How does an antibody grip a surface where aromatic rings sit among amides and carboxylates? It has to cover the rings without stranding the polar groups, which need new partners once they lose their water. That was the problem posed by a patch of helices and loops on a bacterial DUF3806 domain-containing protein.

The target sequence was: MEQRVEAPNDEDLARIERQREWVRGHFEPASQPLYEEYDQKLRLLDAILQNGWIEPSETWKLQSLGITLGDAFVQRCGFEWVSVEDEYGRDPALRLPGTTIILYPLTMISKRVERGESVDVYSLIDGVAQKADELRASLQQPT

The starting antibody Fv was: VH: QVQLVQSGAEVKKPGASVKVSCKAFGYISTNIAMHWVRQAPGQGLEWVGWIIPLVDATNYAQKFQGRVTMTRDTSISTAYMELSRLRSDDTAVYYCARPSNRRSLEYIWGQGTMVTVSS VL: DIQMTQSPSSVSASVGDRVTIACRASESVGSRLNWYQQRPGKAPQLLIYAASNLHSGVPSRFSGSGSGTDFTLTINSLQPEDFATYYCQQGSIDSVTFGGGTKLEIK

Here is the predicted structure of the unmutated complex.
Amino acid sequence: MEQRVEAPNDEDLARIERQREWVRGHFEPASQPLYEEYDQKLRLLDAILQNGWIEPSETWKLQSLGITLGDAFVQRCGFEWVSVEDEYGRDPALRLPGTTIILYPLTMISKRVERGESVDVYSLIDGVAQKADELRASLQQPT
Amino acid sequence: QVQLVQSGAEVKKPGASVKVSCKAFGYISTNIAMHWVRQAPGQGLEWVGWIIPLVDATNYAQKFQGRVTMTRDTSISTAYMELSRLRSDDTAVYYCARPSNRRSLEYIWGQGTMVTVSS
Amino acid sequence: DIQMTQSPSSVSASVGDRVTIACRASESVGSRLNWYQQRPGKAPQLLIYAASNLHSGVPSRFSGSGSGTDFTLTINSLQPEDFATYYCQQGSIDSVTFGGGTKLEIK
Repeated sequence: MEQRVEAPNDEDLARIERQREWVRGHFEPASQPLYEEYDQKLRLLDAILQNGWIEPSETWKLQSLGITLGDAFVQRCGFEWVSVEDEYGRDPALRLPGTTIILYPLTMISKRVERGESVDVYSLIDGVAQKADELRASLQQPT
Repeated sequence: QVQLVQSGAEVKKPGASVKVSCKAFGYISTNIAMHWVRQAPGQGLEWVGWIIPLVDATNYAQKFQGRVTMTRDTSISTAYMELSRLRSDDTAVYYCARPSNRRSLEYIWGQGTMVTVSS
Repeated sequence: DIQMTQSPSSVSASVGDRVTIACRASESVGSRLNWYQQRPGKAPQLLIYAASNLHSGVPSRFSGSGSGTDFTLTINSLQPEDFATYYCQQGSIDSVTFGGGTKLEIK
């Protein structure tokens, strides 16, 4: 089956929002608007990971952290949410507009946790941001 | 060595609120949760919730949703738990507890604060 | 929420006996399970963390075992100072729950 990349439909958006809300809901009610701030997303993600509460088998919770990481990629790097459908199913992903670059943020945290690795969300974001900047510069350069 | 020292005993009437403090002495990481746990006389331990001081993030046990608020003042290394609309079955010793360091499940506990709710 | 079922609720034993206390979680907690001892009028004191690790200063007659859903605290060669209530505890991001406690009475 060929991979199909398309805009999220209503069901995709509802799935993303449910998982986003689970993360955002950890802020006190008056502080929940802080979710929209890039640095506060990263601080919350890092704090949750450093407390060591989530087991590798808790896939939905780890994916929810991945959604928030994905929201940070959108803000920092200019990615956009898309849906990818292939032989393994239909999942949210990020596309860098104007390129064929697809990121799968839902598994970036979960894969590392499943392997028993520590997760440094700051390094993950910085690494991707650097590659995105390099790609944009390369595509815009005169030949 | 980290030590947790709590505020003194309180006597309250039903319908009032109580705010218990927990001051940490020694170095603590503000990205690690402070937990609150209570114990009614002759009963077992019951978790109330946690707060992550660095990011003002909380999670409250379902039973306390809407009645508990946890706050902090990191400048004085103090966490607070406020419980409102008190009833007689809120009579308990309230403890704060947290891991001794960020890699540990080794919790350190405050000495407890007795809260008595009586009419 | 994860429910913790602790058994027995009480036990009477003699000095020198071996005592076993069980704790079952309603879903897997991996090895993130602690055991506490609480004497009357005092805060709980940690005995075992992460299922099997002895807390500093705890006598070697205490041991913990298990993972996933089934956990055991064992006291070998019971001593008079072991009279207390024992609790298991799990912690996750969504909740922390305690077992109902096991009161140990020395004959």

Every structure and every effect on binding here came from computation, not experiment. HC and LC mark the antibody's heavy and light chains, and residues without a prefix belong to the target. Numbering is sequential along each chain.

The first mutant combined HC D56G with LC D94E. HC D56, in CDR-H2, had hydrogen-bonded to S31 and paired backbones with E28, while LC D94, in CDR-L3, had formed a salt bridge with K61. The mutant ranked worse than the start. It gave no reliable pose, so contacts could not explain the loss.

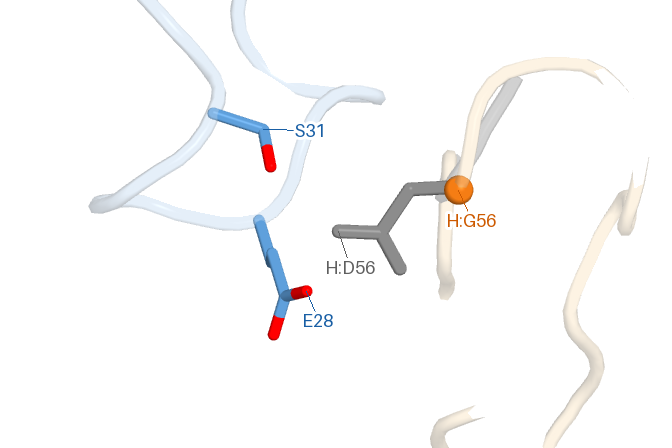
HC D56G is shown near E28 and S31, with the old side chain gray, the new one orange and target residues blue. The close-ups each come from a single predicted structure, whose polar contacts are dashed; the discussion ignores those that don't recur across predictions.

LC D94E was then made alone, lengthening the acid that faced K61. It was predicted to be helpful, and this became the working design. The salt bridge persisted, and elsewhere HC N31 gained a hydrogen bond to D46. The extra methylene may have let the Fv settle without giving up the charge pair.

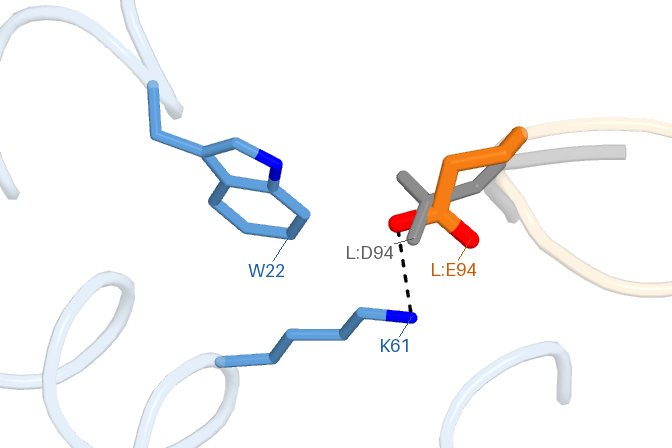
LC D94E is shown with W22 and K61.

Next came HC A33Q with LC I93W. The CDR-H1 alanine had touched W53 and made a backbone hydrogen bond to N51, and the CDR-L3 isoleucine had nestled among W22, H26, I48 and W53. The predicted loss was large, with no dependable pose. Either larger side chain could have crowded W53.

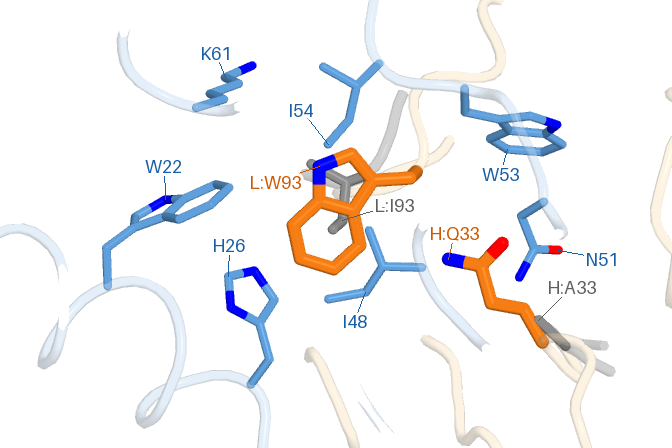
LC I93W and HC A33Q are shown around W22, H26, N51 and W53.

HC I32H and LC I93Y replaced a CDR-H1 contact with Q50 and that same CDR-L3 isoleucine. The pair ranked far worse and could not be placed with confidence. A ring at LC position 93 was perhaps too bulky, although the histidine could also have been responsible.

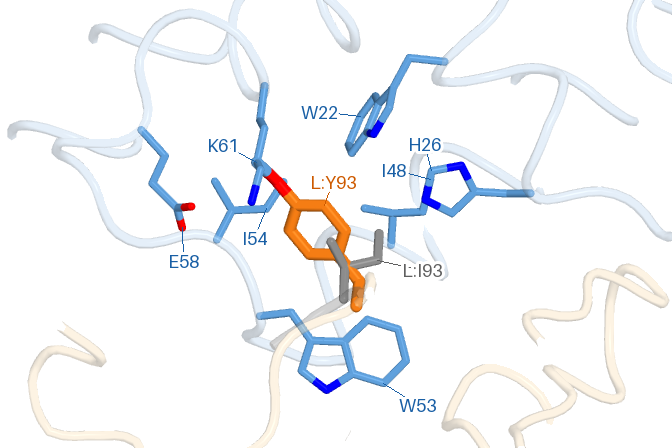
LC I93Y is shown among W22, H26, I48 and W53.

HC I52L moved the branch point of a CDR-H2 side chain that lay against A47 and W53. It came out ahead in the prediction and was kept. Leucine held only the A47 contact, but HC V55 reached F27 and HC R103 paired backbones with Q50. The benefit probably came from a better fit of the surrounding loops.

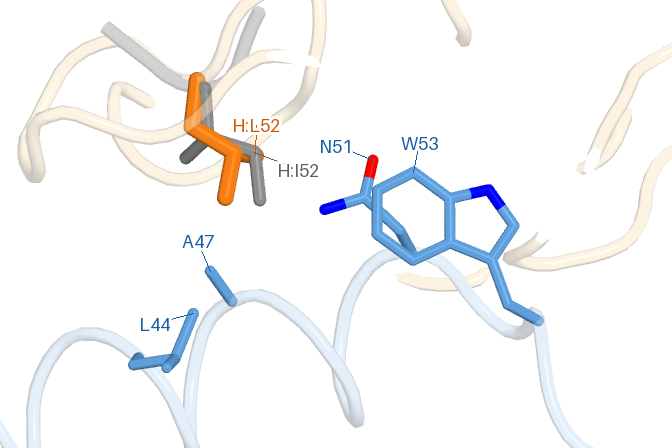
HC I52L is shown with L44, A47, N51 and W53.

LC R32I replaced a CDR-L1 arginine that had hydrogen-bonded to the backbone of G52, W53 and I54 and formed a salt bridge with E55. By the model, this mutant was far less likely to bind. No trustworthy pose emerged, plausibly because isoleucine offered that loop neither charge nor side-chain donors.

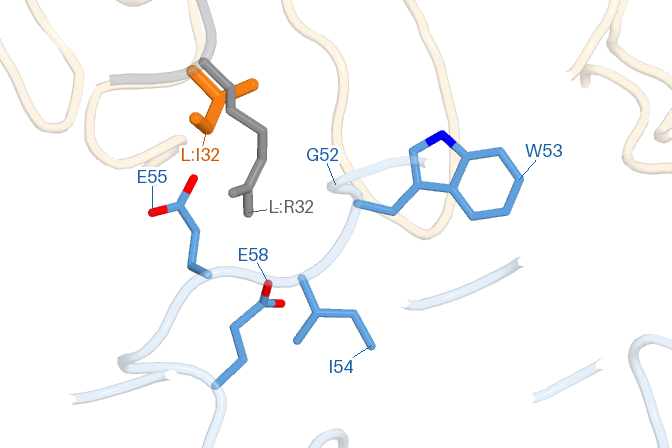
LC R32I, laid onto the earlier design's pose, is shown beside G52, W53, I54 and E55.

HC D56Y was paired with LC I93V, changing the aspartate at E28 and S31 and the isoleucine in the cluster around W53. They fell far behind in the prediction. Tyrosine kept the E28 backbone bond and reached L34 but lost the S31 hydrogen bond, while valine no longer reached I48. Either loss might have mattered.

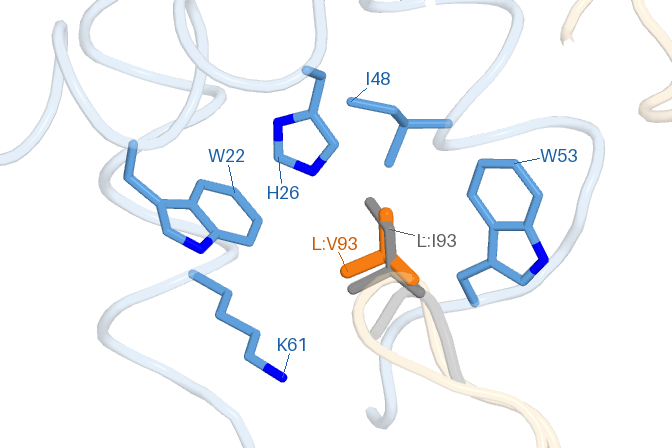
LC I93V is shown with W22, H26, I48 and W53.

HC D56G, now alone, removed the side chain bonded to S31. It was predicted to be harmful. Glycine only grazed S31, the backbone bond to E28 disappeared, and HC T58 also let go of E28. A more flexible loop may have held that backbone pairing poorly.

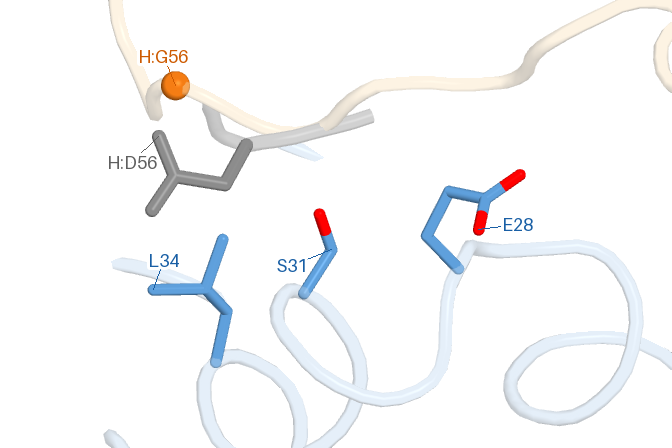
HC D56G is shown with E28, S31 and L34.

HC N31F altered a CDR-H1 residue that had hydrogen-bonded to D46 and contacted Q50 and N51. The result was a large predicted loss. Phenylalanine retained the latter two contacts but could not donate to D46, which likely left the carboxylate short of a partner.

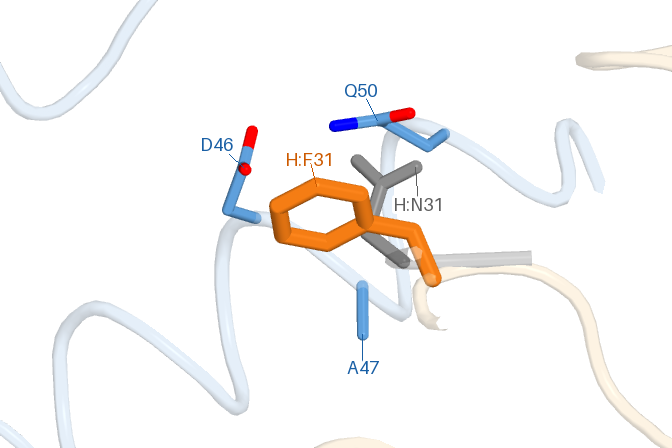
HC N31F is shown beside D46, A47 and Q50.

HC D56R came with LC G30Y, replacing the aspartate at S31 and a CDR-L1 glycine that had scarcely met E55. The mutant ranked better, and both substitutions entered the working design. Arginine preserved the E28 backbone bond and lay along S31 and L34, while tyrosine covered E55 and E58. Broader packing and a positive charge near an acidic surface may both have contributed.

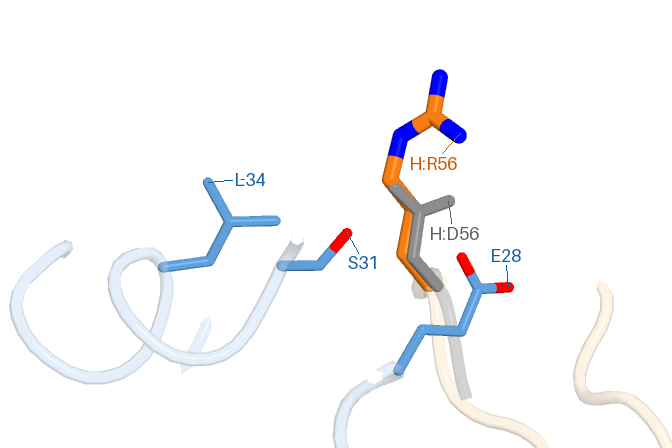
HC D56R is shown with E28, S31 and L34.

HC W50Y put a smaller ring where the CDR-H2 tryptophan had leaned on W53. It was predicted to be very harmful. Tyrosine still touched W53, and LC R32 shifted a hydrogen bond from the G52 backbone to that of W53. These contacts did not readily explain so large an effect, though the indole's breadth may have mattered.

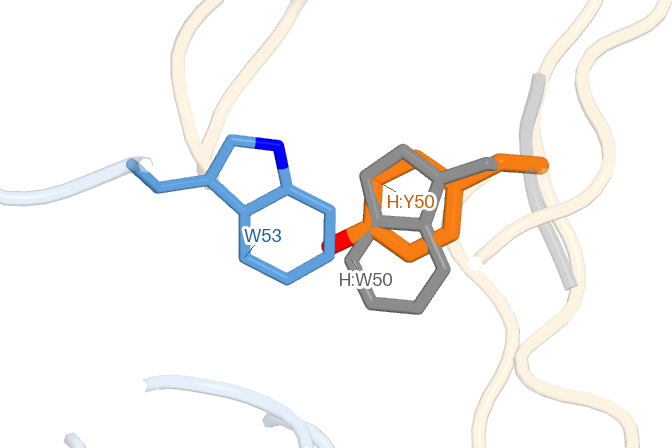
HC W50Y is shown beside W53.

HC R102Y, at a CDR-H3 contact with Q50, was combined with LC I93V in the cluster around W53. This mutant ranked far worse. Tyrosine still met Q50, but valine kept only W53, losing W22, H26 and I48. Thinner packing was a likely cause, though the arginine's charge had gone too.

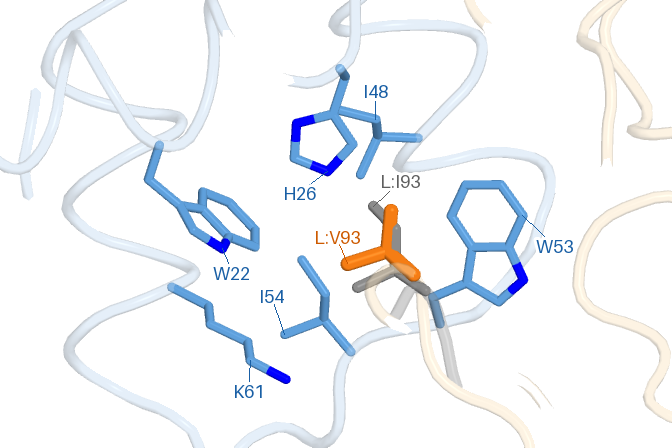
LC I93V is shown among W22, H26, I48, W53 and I54.

HC A57R enlarged a CDR-H2 alanine that had brushed H26, F27, E28 and L44. The model found it far less likely to bind and settled on no convincing pose. There was probably too little room for arginine.

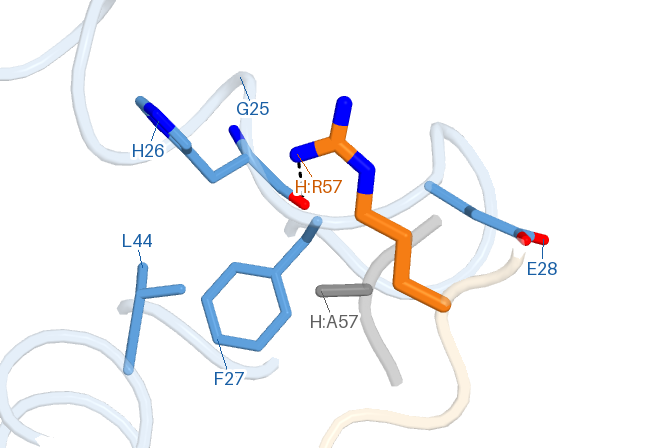
HC A57R is shown with H26, F27, E28 and L44.

HC R56E and LC Y30N replaced the arginine along S31 and L34 and the tyrosine over E55 and E58. They came out behind in the prediction. Glutamate hydrogen-bonded to S31 but put negative charge near E28, and asparagine fell short of E58. Repulsion, reduced coverage or both could have been responsible.

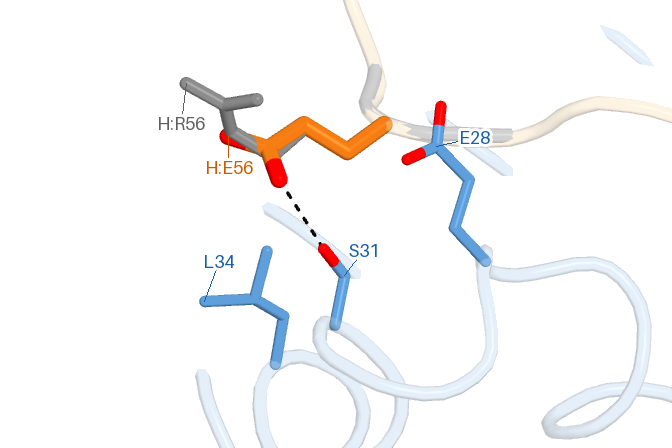
HC R56E is shown near E28, S31 and L34.

HC R56G stripped away that same arginine side chain from S31 and L34. A large predicted loss followed. Only a faint touch on S31 remained, and the E28 backbone bond vanished again, suggesting that a side chain here supported loop shape as well as packing.

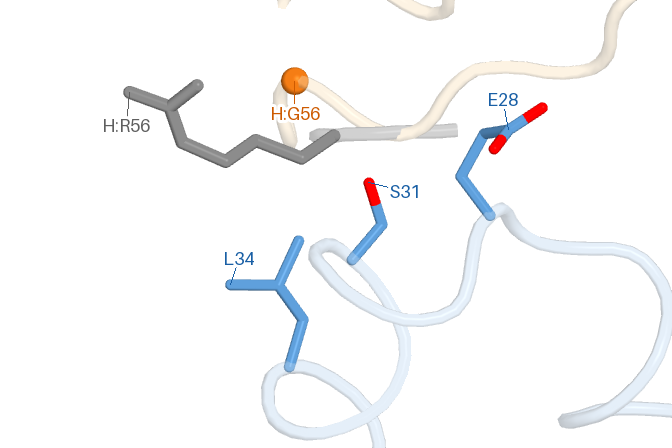
HC R56G is shown with E28, S31 and L34.

HC W50L and LC Y30I put aliphatic side chains in place of the rings against W53 and against E55 and E58, respectively. The mutant ranked far worse, and its pose was uncertain. Losing either flat surface might have loosened the fit.

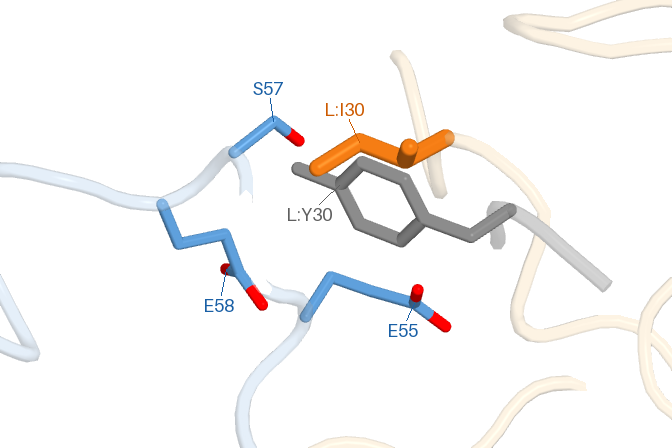
LC Y30I is shown beside E55, S57 and E58.

HC R56K and LC I93Q changed the arginine on S31 and L34 and the isoleucine among W22, H26, I48 and W53. Together they gave a predicted gain and were carried forward. Lysine kept the arginine's contacts. Glutamine left the cluster to hydrogen-bond with K61, while LC E94 gave up its K61 salt bridge, hydrogen-bonded to H26 and rested against H26 and W53. This exchange of partners may have helped, but neither substitution was tested alone.

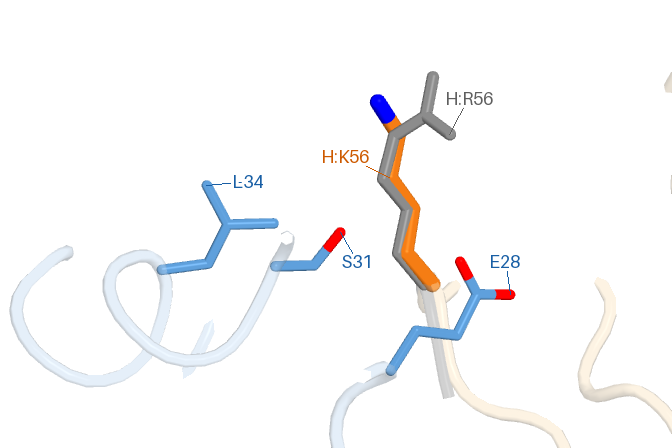
HC R56K is shown with E28, S31 and L34.

That mutant was the best overall, and it ranked far better than the start, with a confidently predicted interface. It carried HC I52L, HC D56K, LC G30Y, LC I93Q and LC D94E.

Its sequence was: VH: QVQLVQSGAEVKKPGASVKVSCKAFGYISTNIAMHWVRQAPGQGLEWVGWILPLVKATNYAQKFQGRVTMTRDTSISTAYMELSRLRSDDTAVYYCARPSNRRSLEYIWGQGTMVTVSS VL: DIQMTQSPSSVSASVGDRVTIACRASESVYSRLNWYQQRPGKAPQLLIYAASNLHSGVPSRFSGSGSGTDFTLTINSLQPEDFATYYCQQGSQESVTFGGGTKLEIK

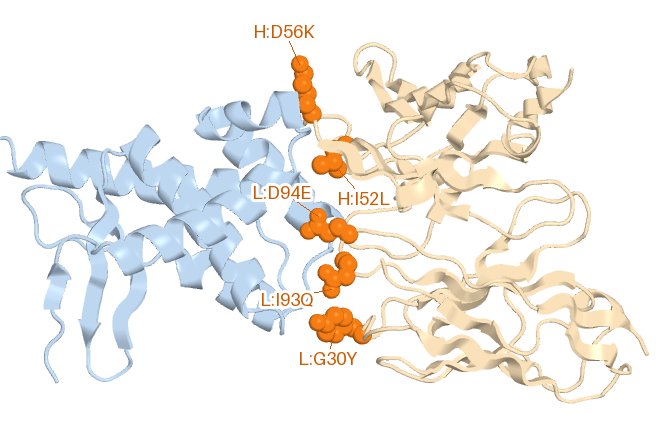
The final complex is shown with the target pale blue, the antibody pale orange and side chains that differ from the start as orange spheres.

So what did this target want from a binder? The predictions favored hydrogen-bond donors at its polar groups: HC N31 for D46, and LC R32 for E55 and the G52 backbone. For packing, they favored tryptophan at HC position 50 against W53 and leucine at HC position 52 against A47. Backbone hydrogen bonds to E28, Q50 and N51 tied in the heavy-chain loops.

They also favored a long, positive side chain at HC position 56 and tyrosine at LC position 30, although those arrived together. In CDR-L3, glutamate was preferred to aspartate at LC position 94, and its neighbor could either fill the cluster around W53, as LC I93, or engage K61, as LC Q93.

The predictions argued against glycine at HC position 56, arginine at HC position 57, a smaller ring at HC position 50, and hydrophobic replacements for HC N31 or LC R32. Aromatics and valine at LC position 93, and glutamate at HC position 56, also looked worth avoiding, though that evidence came only from double mutants.